# Designing a minibinder against RRP46

The surface this binder covers on RRP46, a component of the RNA-processing exosome complex, consists of a β-strand, the loop that follows it and one face of a helix. The strand offers backbone hydrogen bonds, while the surrounding side chains mix hydrophobic and polar groups.

Target sequence: MALMDAGLPLHFLFCGVTCALNPDGHLTLDPNTKQQKESRAVLTFAIESTENKVLTVFSRGTYSTTELQQSIAVAQIAAQKIFTFYRDSVRRRYSKS

Starting binder, 84 residues: SGKIRAIFDGDNVYLFIPLEEEDGEEENRIFVFASKSDEEKLRMLRELLEENGISSSIVRKVIDLAERKIHKKHFEVEVPVPHN

The predicted pose of the binder on its target:
């Protein structure tokens, strides 16, 4: 997973989230190279922080509409956790308490 | 030899634009957007296709198919693109 600043004020961020869909239909979040090679599909999501919207997706392989929708939901949850972690890290850095 | 795909699921639209295949595996760029307005969904779909270099003839085919089905809440359209 990756966090990127879009060149706007720090409250607007976006991150990359990658999911691998294995042949059984199960999703693996943040797959390593081997998991990606063994997967039926790999989907990489660009998600922004203000509304948690998917900006774009890059995919390879095959998947159903239901599997895509499930992958988007999982990626949005993961992105939300990344943005929360970043905000908490910034807050801790500026806190003297 | 890819396909332009557009999936309409209520207010949501998923647009699949094929990329060049690597190692014989299908690759796509996907745009996701939403609107309660059918006219806006079709306009945004057209704009995204044009911005991504899809030929006018293929854009017209995609939009014509979507317009015929837009009264449905859930449908998909597919249009093959030539491999060059």
């Amino acid at each position: 997973m990756a966090l990127m600043d879009a060149g706007l004020p720090l409250h607007f961020l976006f991150c990359g989230v990658t999911c691998a869909l294995n042949p059984d239909g199960h999703l693996t979040l943040d797959p390593n190279t081997k998991q990606q090679k063994e997967s039926r599909a790999v989907l990489t999501f660009a998600i922004e922080s203000t509304e948690n919207k998917v900006l774009t997706v890059f995919s390879r392989g095959t998947y159903s509409t239901t599997e895509l929708q499930q992958s988007i939901a999982v990626a949005q949850i993961a992105a939300q956790k990344i943005f929360t972690f970043y905000r908490d890290s910034v807050r801790r850095r500026y806190s003297k308490s | 030899s890819g396909k332009i795909r557009a999936i309409f699921d209520g207010d949501n639209v998923y647009l699949f634009i094929p990329l060049e295949e690597e190692d014989g595996e299908e690759e796509n760029r996907i745009f996701v957007f939403a609107s309660k307005s059918d006219e806006e969904k079709l306009r945004m779909l057209r704009e995204l296709l044009e911005e991504n270099g899809i030929s006018s003839s293929i854009v017209r085919k995609v939009i014509d198919l979507a317009e015929r089905k837009i009264h449905k809440k859930h449908f998909e359209v597919e249009v093959p693109v030539p491999h060059n």

The binder's third strand pairs with the target strand around V57 and S59. The binder loop leading into it meets target R60 and G61, and its first two strands face the target helix.

All structures and effects on binding described here are computed predictions, with no laboratory measurement behind them. Each step mutates the parent, meaning the best design so far, and is compared with it.

## Step 1: Positions 14 and 31

Changing Y to T at position 14 and F to V at position 31 is predicted to diminish binding sharply. In the parent, binder Y14 rests against I72 on the target helix, while F31 only grazes target L55 and T56. The variant has no reliable modelled pose. Losing the ring at 14 is a plausible cause, but the two mutations cannot be separated here.

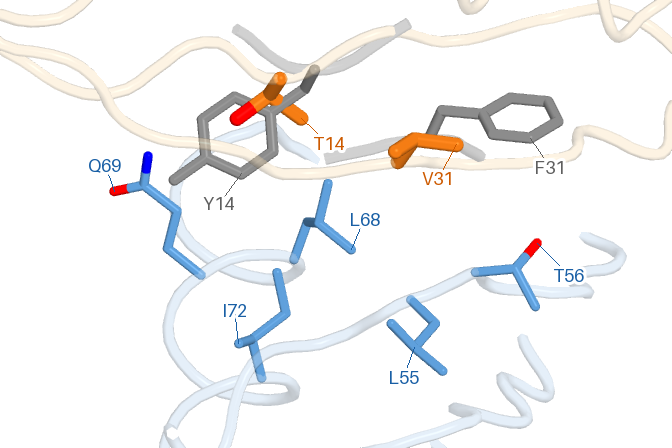
Y to T at 14 and F to V at 31 near target L55, T56 and I72, with old side chains gray, new ones orange and target residues blue. Each close-up shows one of several predicted models, with close polar atoms joined by dashes; the text goes by what most predictions agree on, which may be fewer bonds.

## Step 2: Position 26

E to P at position 26 gives a better predicted binder. This loop residue keeps its backbone hydrogen bond with target G61 and now nestles against that glycine too. Proline restricts backbone motion, so it may hold the loop in a shape suited to pairing. This design becomes the parent.

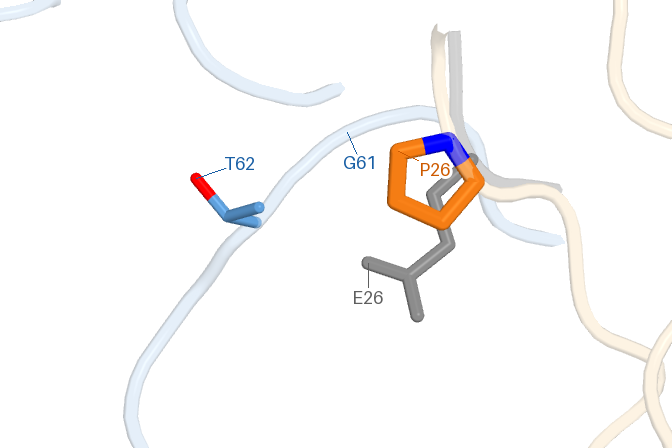
E to P at 26, beside target G61 and T62.

## Step 3: Position 30

I to L at position 30 makes a far poorer predicted binder. The parent's I30 hydrogen-bonds through its backbone to target T56 and V57, and its side chain lies against V57, Y63 and L68. With leucine, the model cannot place the binder with confidence. Leucine is the same size but branches farther from the backbone, which may suit both the strand and this hydrophobic patch less well.

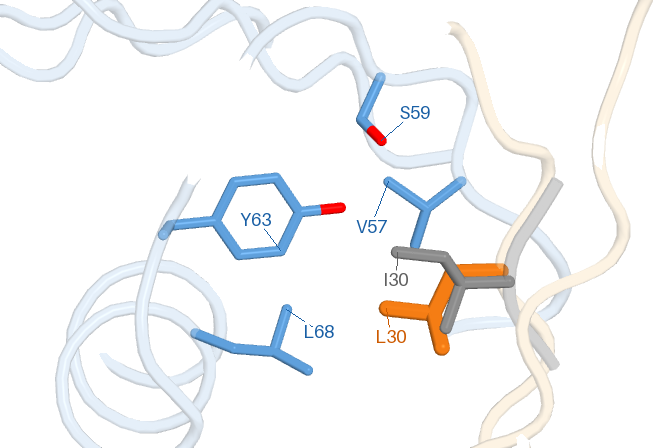
I to L at 30, among target V57, S59, Y63 and L68.

## Step 4: Positions 25 and 27

Predicted binding falls steeply with E to N at both positions 25 and 27. Both binder glutamates lie against target R60, and E25 forms a salt bridge with it. No dependable pose emerges for the variant. The asparagines change charge, length and backbone preference at once, so this does not establish that either site needs an acid.

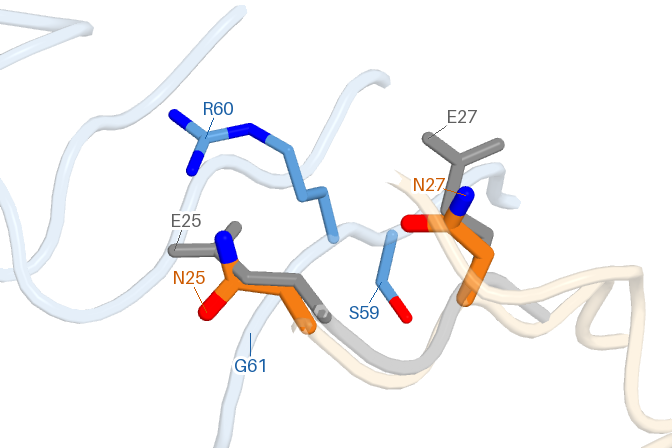
E to N at 25 and 27, near target S59, R60 and G61.

## Step 5: Positions 25 and 28

Together, E to L at position 25 and N to Y at position 28 are predicted to boost binding. L25 gives up the salt bridge but stays against target R60, whose long aliphatic stem can suit a hydrophobic neighbour. Binder D23 and E27 now form salt bridges with R60 instead. Y28 keeps the backbone hydrogen bond with target S59. Neither mutation can claim the gain alone, and both carry forward.

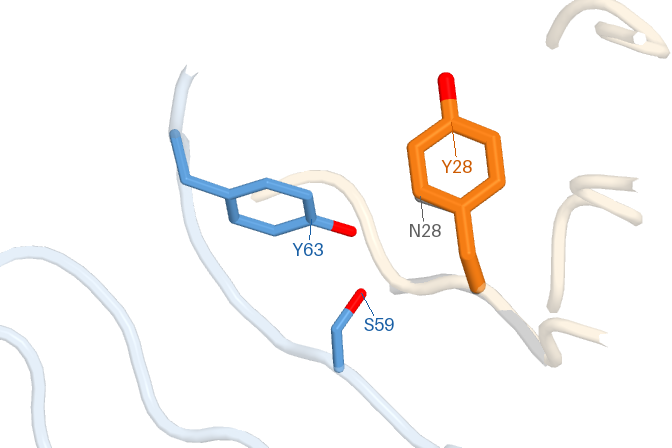
N to Y at 28, with target S59 and Y63.

## Step 6: Position 23

D to T at position 23 leaves predicted binding about the same. The threonine hardly reaches target R60, so the salt bridge from this loop position disappears, as does the one from binder E27. Such bridges seem to add little here, perhaps because water competes for the charges. The parent keeps D23.

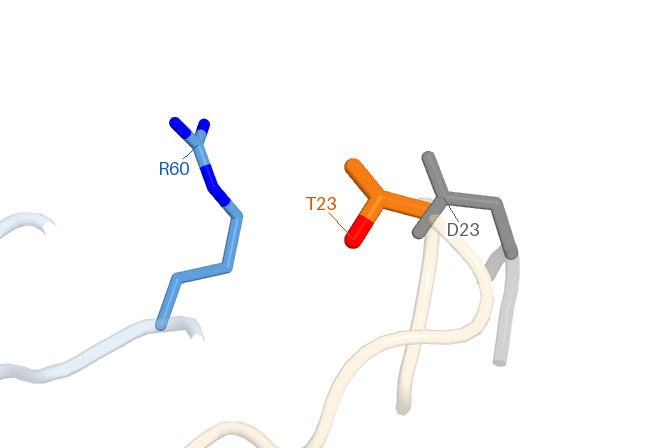
D to T at 23, near target R60.

## Step 7: Position 14

Y to A at position 14 is predicted to diminish binding greatly. In the current parent, Y14 leans on target Q69 and I72 and hydrogen-bonds to Q69. Alanine can neither reach as far nor offer a polar tip, and the binder's placement becomes uncertain. This single mutation supports the suspicion from step 1 that the helix needs a large side chain opposite it.

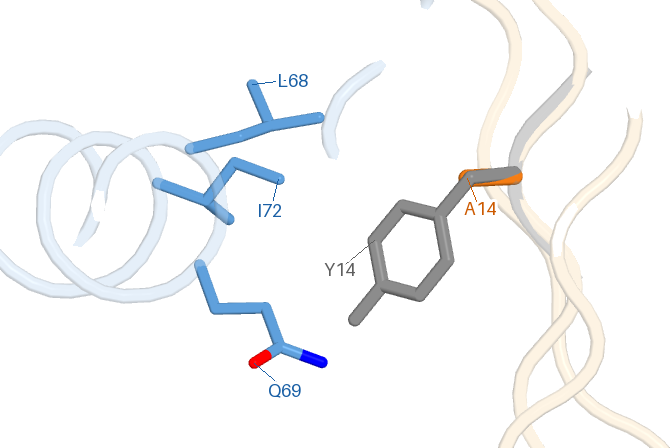
Y to A at 14, laid onto the parent's pose beside target L68, Q69 and I72.

## Step 8: Position 26

With P to T at position 26, the design is a much poorer predicted binder. The parent's proline touches target G61 and T62 and makes the backbone hydrogen bond with G61. The threonine variant yields no trustworthy pose. Since the starting glutamate also made that bond, losing the ring may be only part of the cause; threonine's branching could sit badly in this loop.

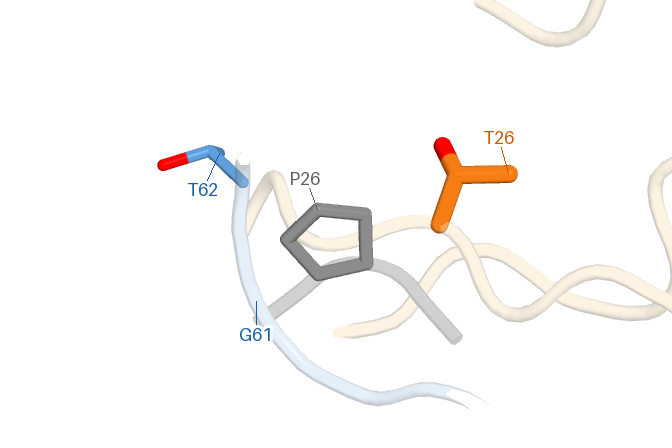
P to T at 26, beside target G61 and T62.

## Step 9: Positions 25, 28 and 29

Combining L to E at position 25, Y to S at position 28 and R to L at position 29 is predicted to diminish binding severely. In the parent, L25 touches target R60, Y28 pairs with S59, and R29 lies against F58 while hydrogen-bonding to T56. The model finds no convincing arrangement for the variant. Glutamate at 25 was tolerated in the starting design, which points tentatively toward the two strand mutations.

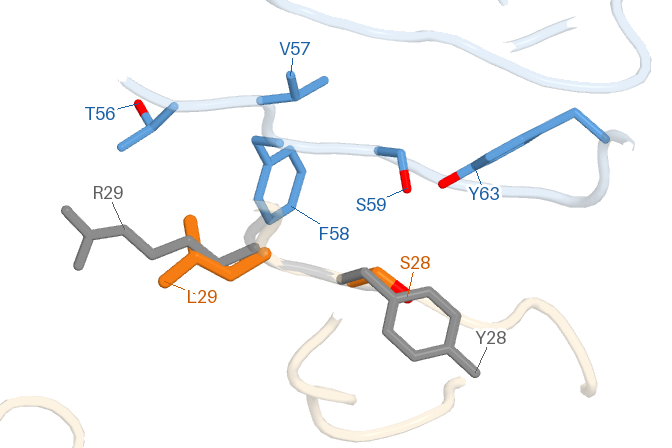
Y to S at 28 and R to L at 29, along target T56 to S59 and Y63.

## Step 10: Positions 7 and 29

A far poorer predicted binder results from I to K at position 7 and R to W at position 29. Binder I7 touches T65 on the target helix, and R29 reaches target T56 and F58. Lysine puts a charge at a nonpolar contact, while tryptophan replaces a slender, flexible chain with a rigid ring system. Either could explain why the pose is no longer well defined.

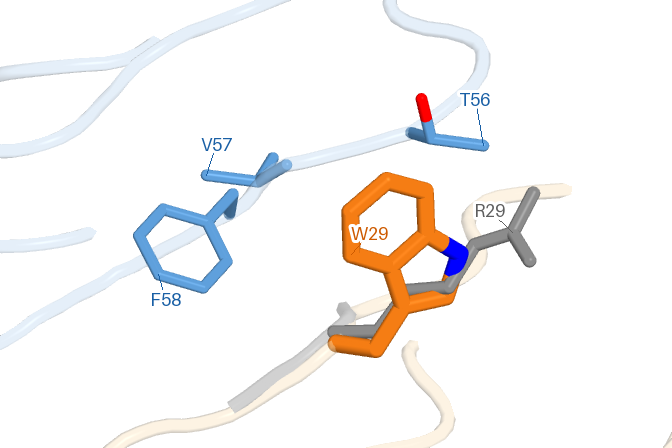
R to W at 29, facing target T56, V57 and F58.

## Step 11: Position 28

Y to P at position 28 is predicted to diminish binding drastically. Binder Y28 pairs with target S59 through its backbone, and the variant has no credible pose. Proline lacks an amide hydrogen to donate and tends to distort strands, so it probably disrupts this pairing. The residue that helped in the loop at 26 is unsuitable just two positions along.

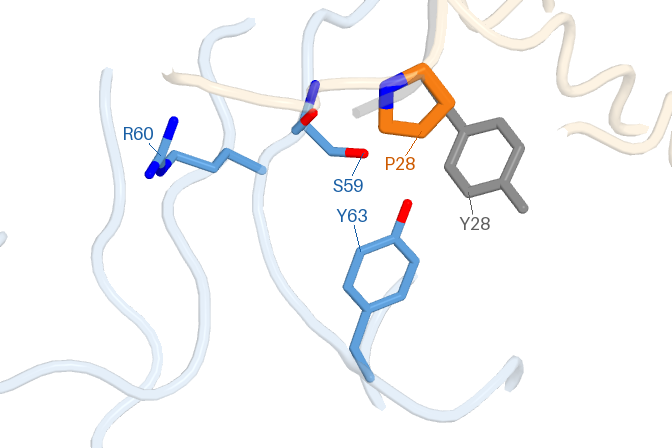
Y to P at 28, laid onto the parent's pose near target S59, R60 and Y63.

## Step 12: Positions 16, 28 and 31

The combination of F to Y at position 16, Y to F at position 28 and F to Y at position 31 is a poorer predicted binder. Residue 16 keeps target L68 but loses Y63, and F28 preserves the backbone bond with S59. Y31 settles against T56, and binder Y14 gains contact with L68. These new contacts bring no net benefit, and the cost cannot be assigned to any one hydroxyl added or removed.

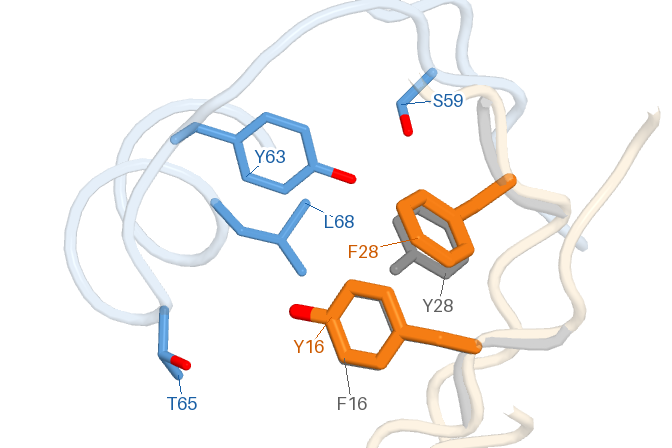
Y to F at 28 and F to Y at 16, with target S59, Y63, T65 and L68.

## Step 13: Position 30

I to V at position 30 is predicted to diminish binding by a wide margin. Valine keeps the backbone pairing and side-chain contact with target V57, but loses L68 and the hydrogen bond to T56. Elsewhere, binder Y14 picks up L68, and E27 loses its salt bridge with R60. Valine has isoleucine's branching without its length, and leucine has its size without its shape, suggesting that this site needs both.

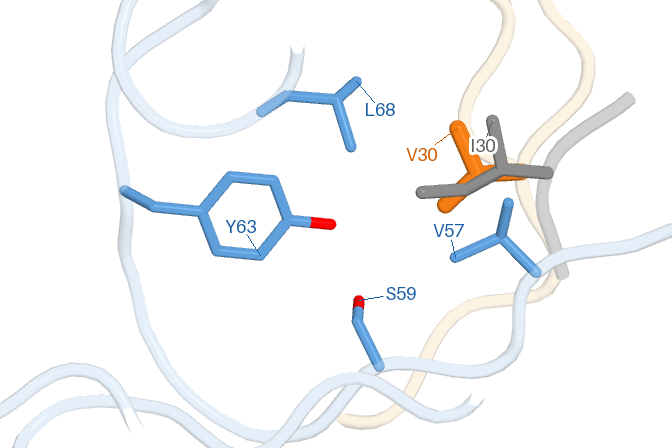
I to V at 30, among target V57, S59, Y63 and L68.

## Step 14: Position 27

Changing E to S at position 27 is predicted to boost binding. The glutamate lay against target R60 and formed a salt bridge with it, whereas serine only brushes S59 and R60. Binder D23 loses its bridge as well, while E22 comes into contact with R60. The contacts do not clearly explain the gain, but they agree with step 6 that these bridges are dispensable. S27 joins the parent.

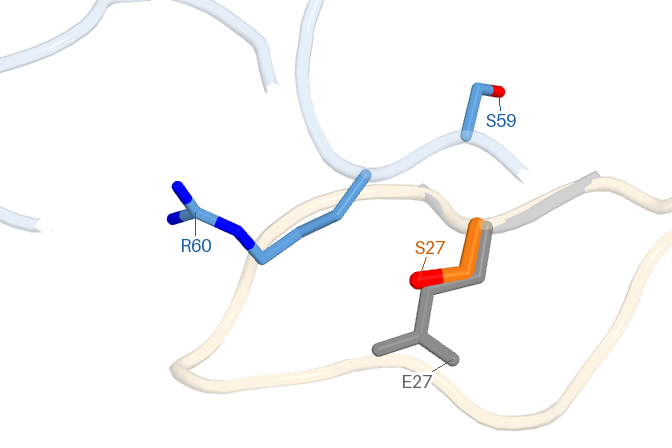
E to S at 27, near target S59 and R60.

## Step 15: Positions 16 and 19

Predicted binding is essentially unchanged by F to Q at position 16 and L to M at position 19. Q16 trades nonpolar contact with target Y63 and L68 for a hydrogen bond to Y63, while M19 touches F58 as leucine did.

Around them, binder R5 and I7 engage target T65, and Y14 gains I72 but loses its hydrogen bond to Q69. Binder I30 parts from L68, and F31 from T56. The gains and losses appear to balance, and the parent stays as it is.

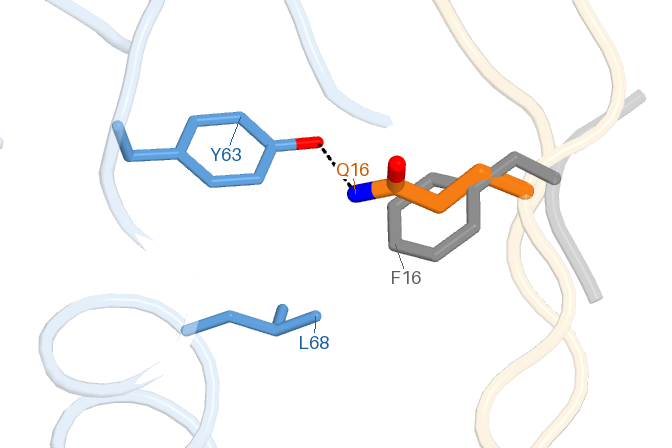
F to Q at 16, facing target Y63 and L68.

## Step 16: Position 26

P to D at position 26 yields a much poorer predicted binder. Aspartate retains the backbone hydrogen bond with target G61 but loses the contact with T62. That bond alone is evidently not enough. Proline's shape and rigidity probably help, though the contacts do not explain why the starting glutamate seemed better tolerated than aspartate or threonine.

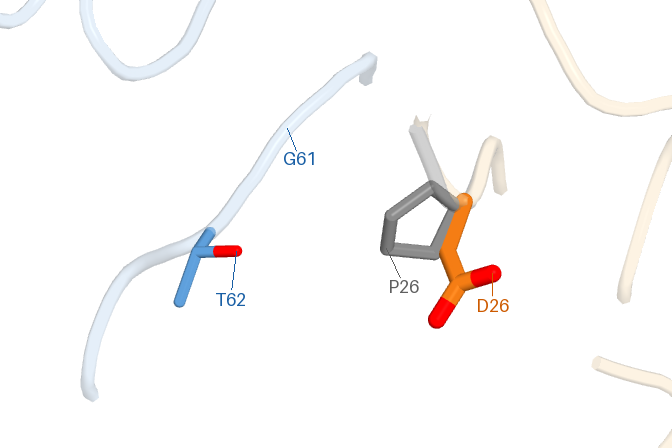
P to D at 26, beside target G61 and T62.

## Step 17: Positions 29, 32 and 38

R to K at position 29, V to P at position 32 and D to P at position 38 together make a better predicted binder. K29 lies against target T56 and F58, without arginine's hydrogen bond to T56. Where V32 only skimmed target V54 and I72, P32 fits against both and against V57. Position 38, in the binder's first helix, has no lasting target contact before or after.

Binder Y14 also gains contact with I72, while I30 loses its backbone bond to T56. Proline's snug fit at the end of the paired stretch is an appealing explanation, but no variant isolates it. All three mutations are kept.

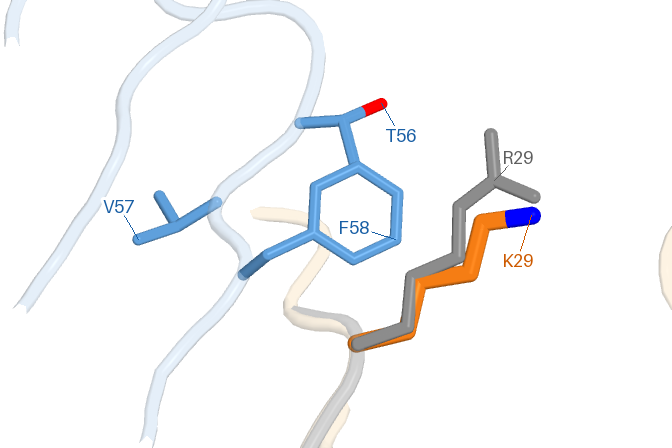
R to K at 29, facing target T56, V57 and F58.

## The final design

The design from step 17 is the best overall, a far better predicted binder than the start, with a confidently modelled interface. It carries L25, P26, S27, Y28, K29, P32 and P38.

Final sequence: SGKIRAIFDGDNVYLFIPLEEEDGLPSYKIFPFASKSPEEKLRMLRELLEENGISSSIVRKVIDLAERKIHKKHFEVEVPVPHN

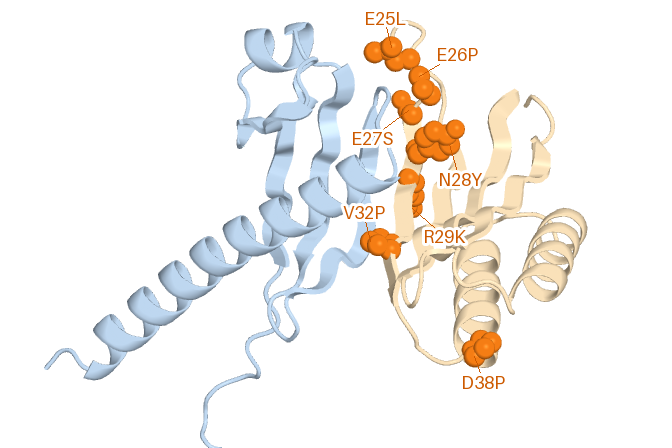
The whole final complex, with the target pale blue, the binder pale orange and side chains that differ from the start as orange spheres.

## What RRP46 wants from a binder

The predictions favor backbone pairing from binder positions 26, 28 and 30 to target G61, S59 and V57. Proline is the preferred residue at 26, well ahead of threonine or aspartate, but should be avoided at 28, where the best design has tyrosine. Position 30 calls for isoleucine against target V57 and L68, with even leucine and valine predicted to be costly.

Opposite the target helix, the predictions favor keeping Y14 against L68, Q69 and I72 and avoiding small replacements. Binder D9 adds a hydrogen bond to Q69, and F16 covers Y63 and L68, though glutamine is tolerated there alongside M19. Proline at 32 fits a hydrophobic patch of target V54, V57 and I72.

Over target T56 and F58, a long, flexible lysine or arginine at 29 appears suitable; leucine and tryptophan occur only in combinations with much weaker predicted binding. Around target R60, the favored loop has leucine at 25 and serine at 27, and paired asparagines there are best avoided. Overall, the predictions reward intact backbone pairing and closely fitting side chains more than salt bridges.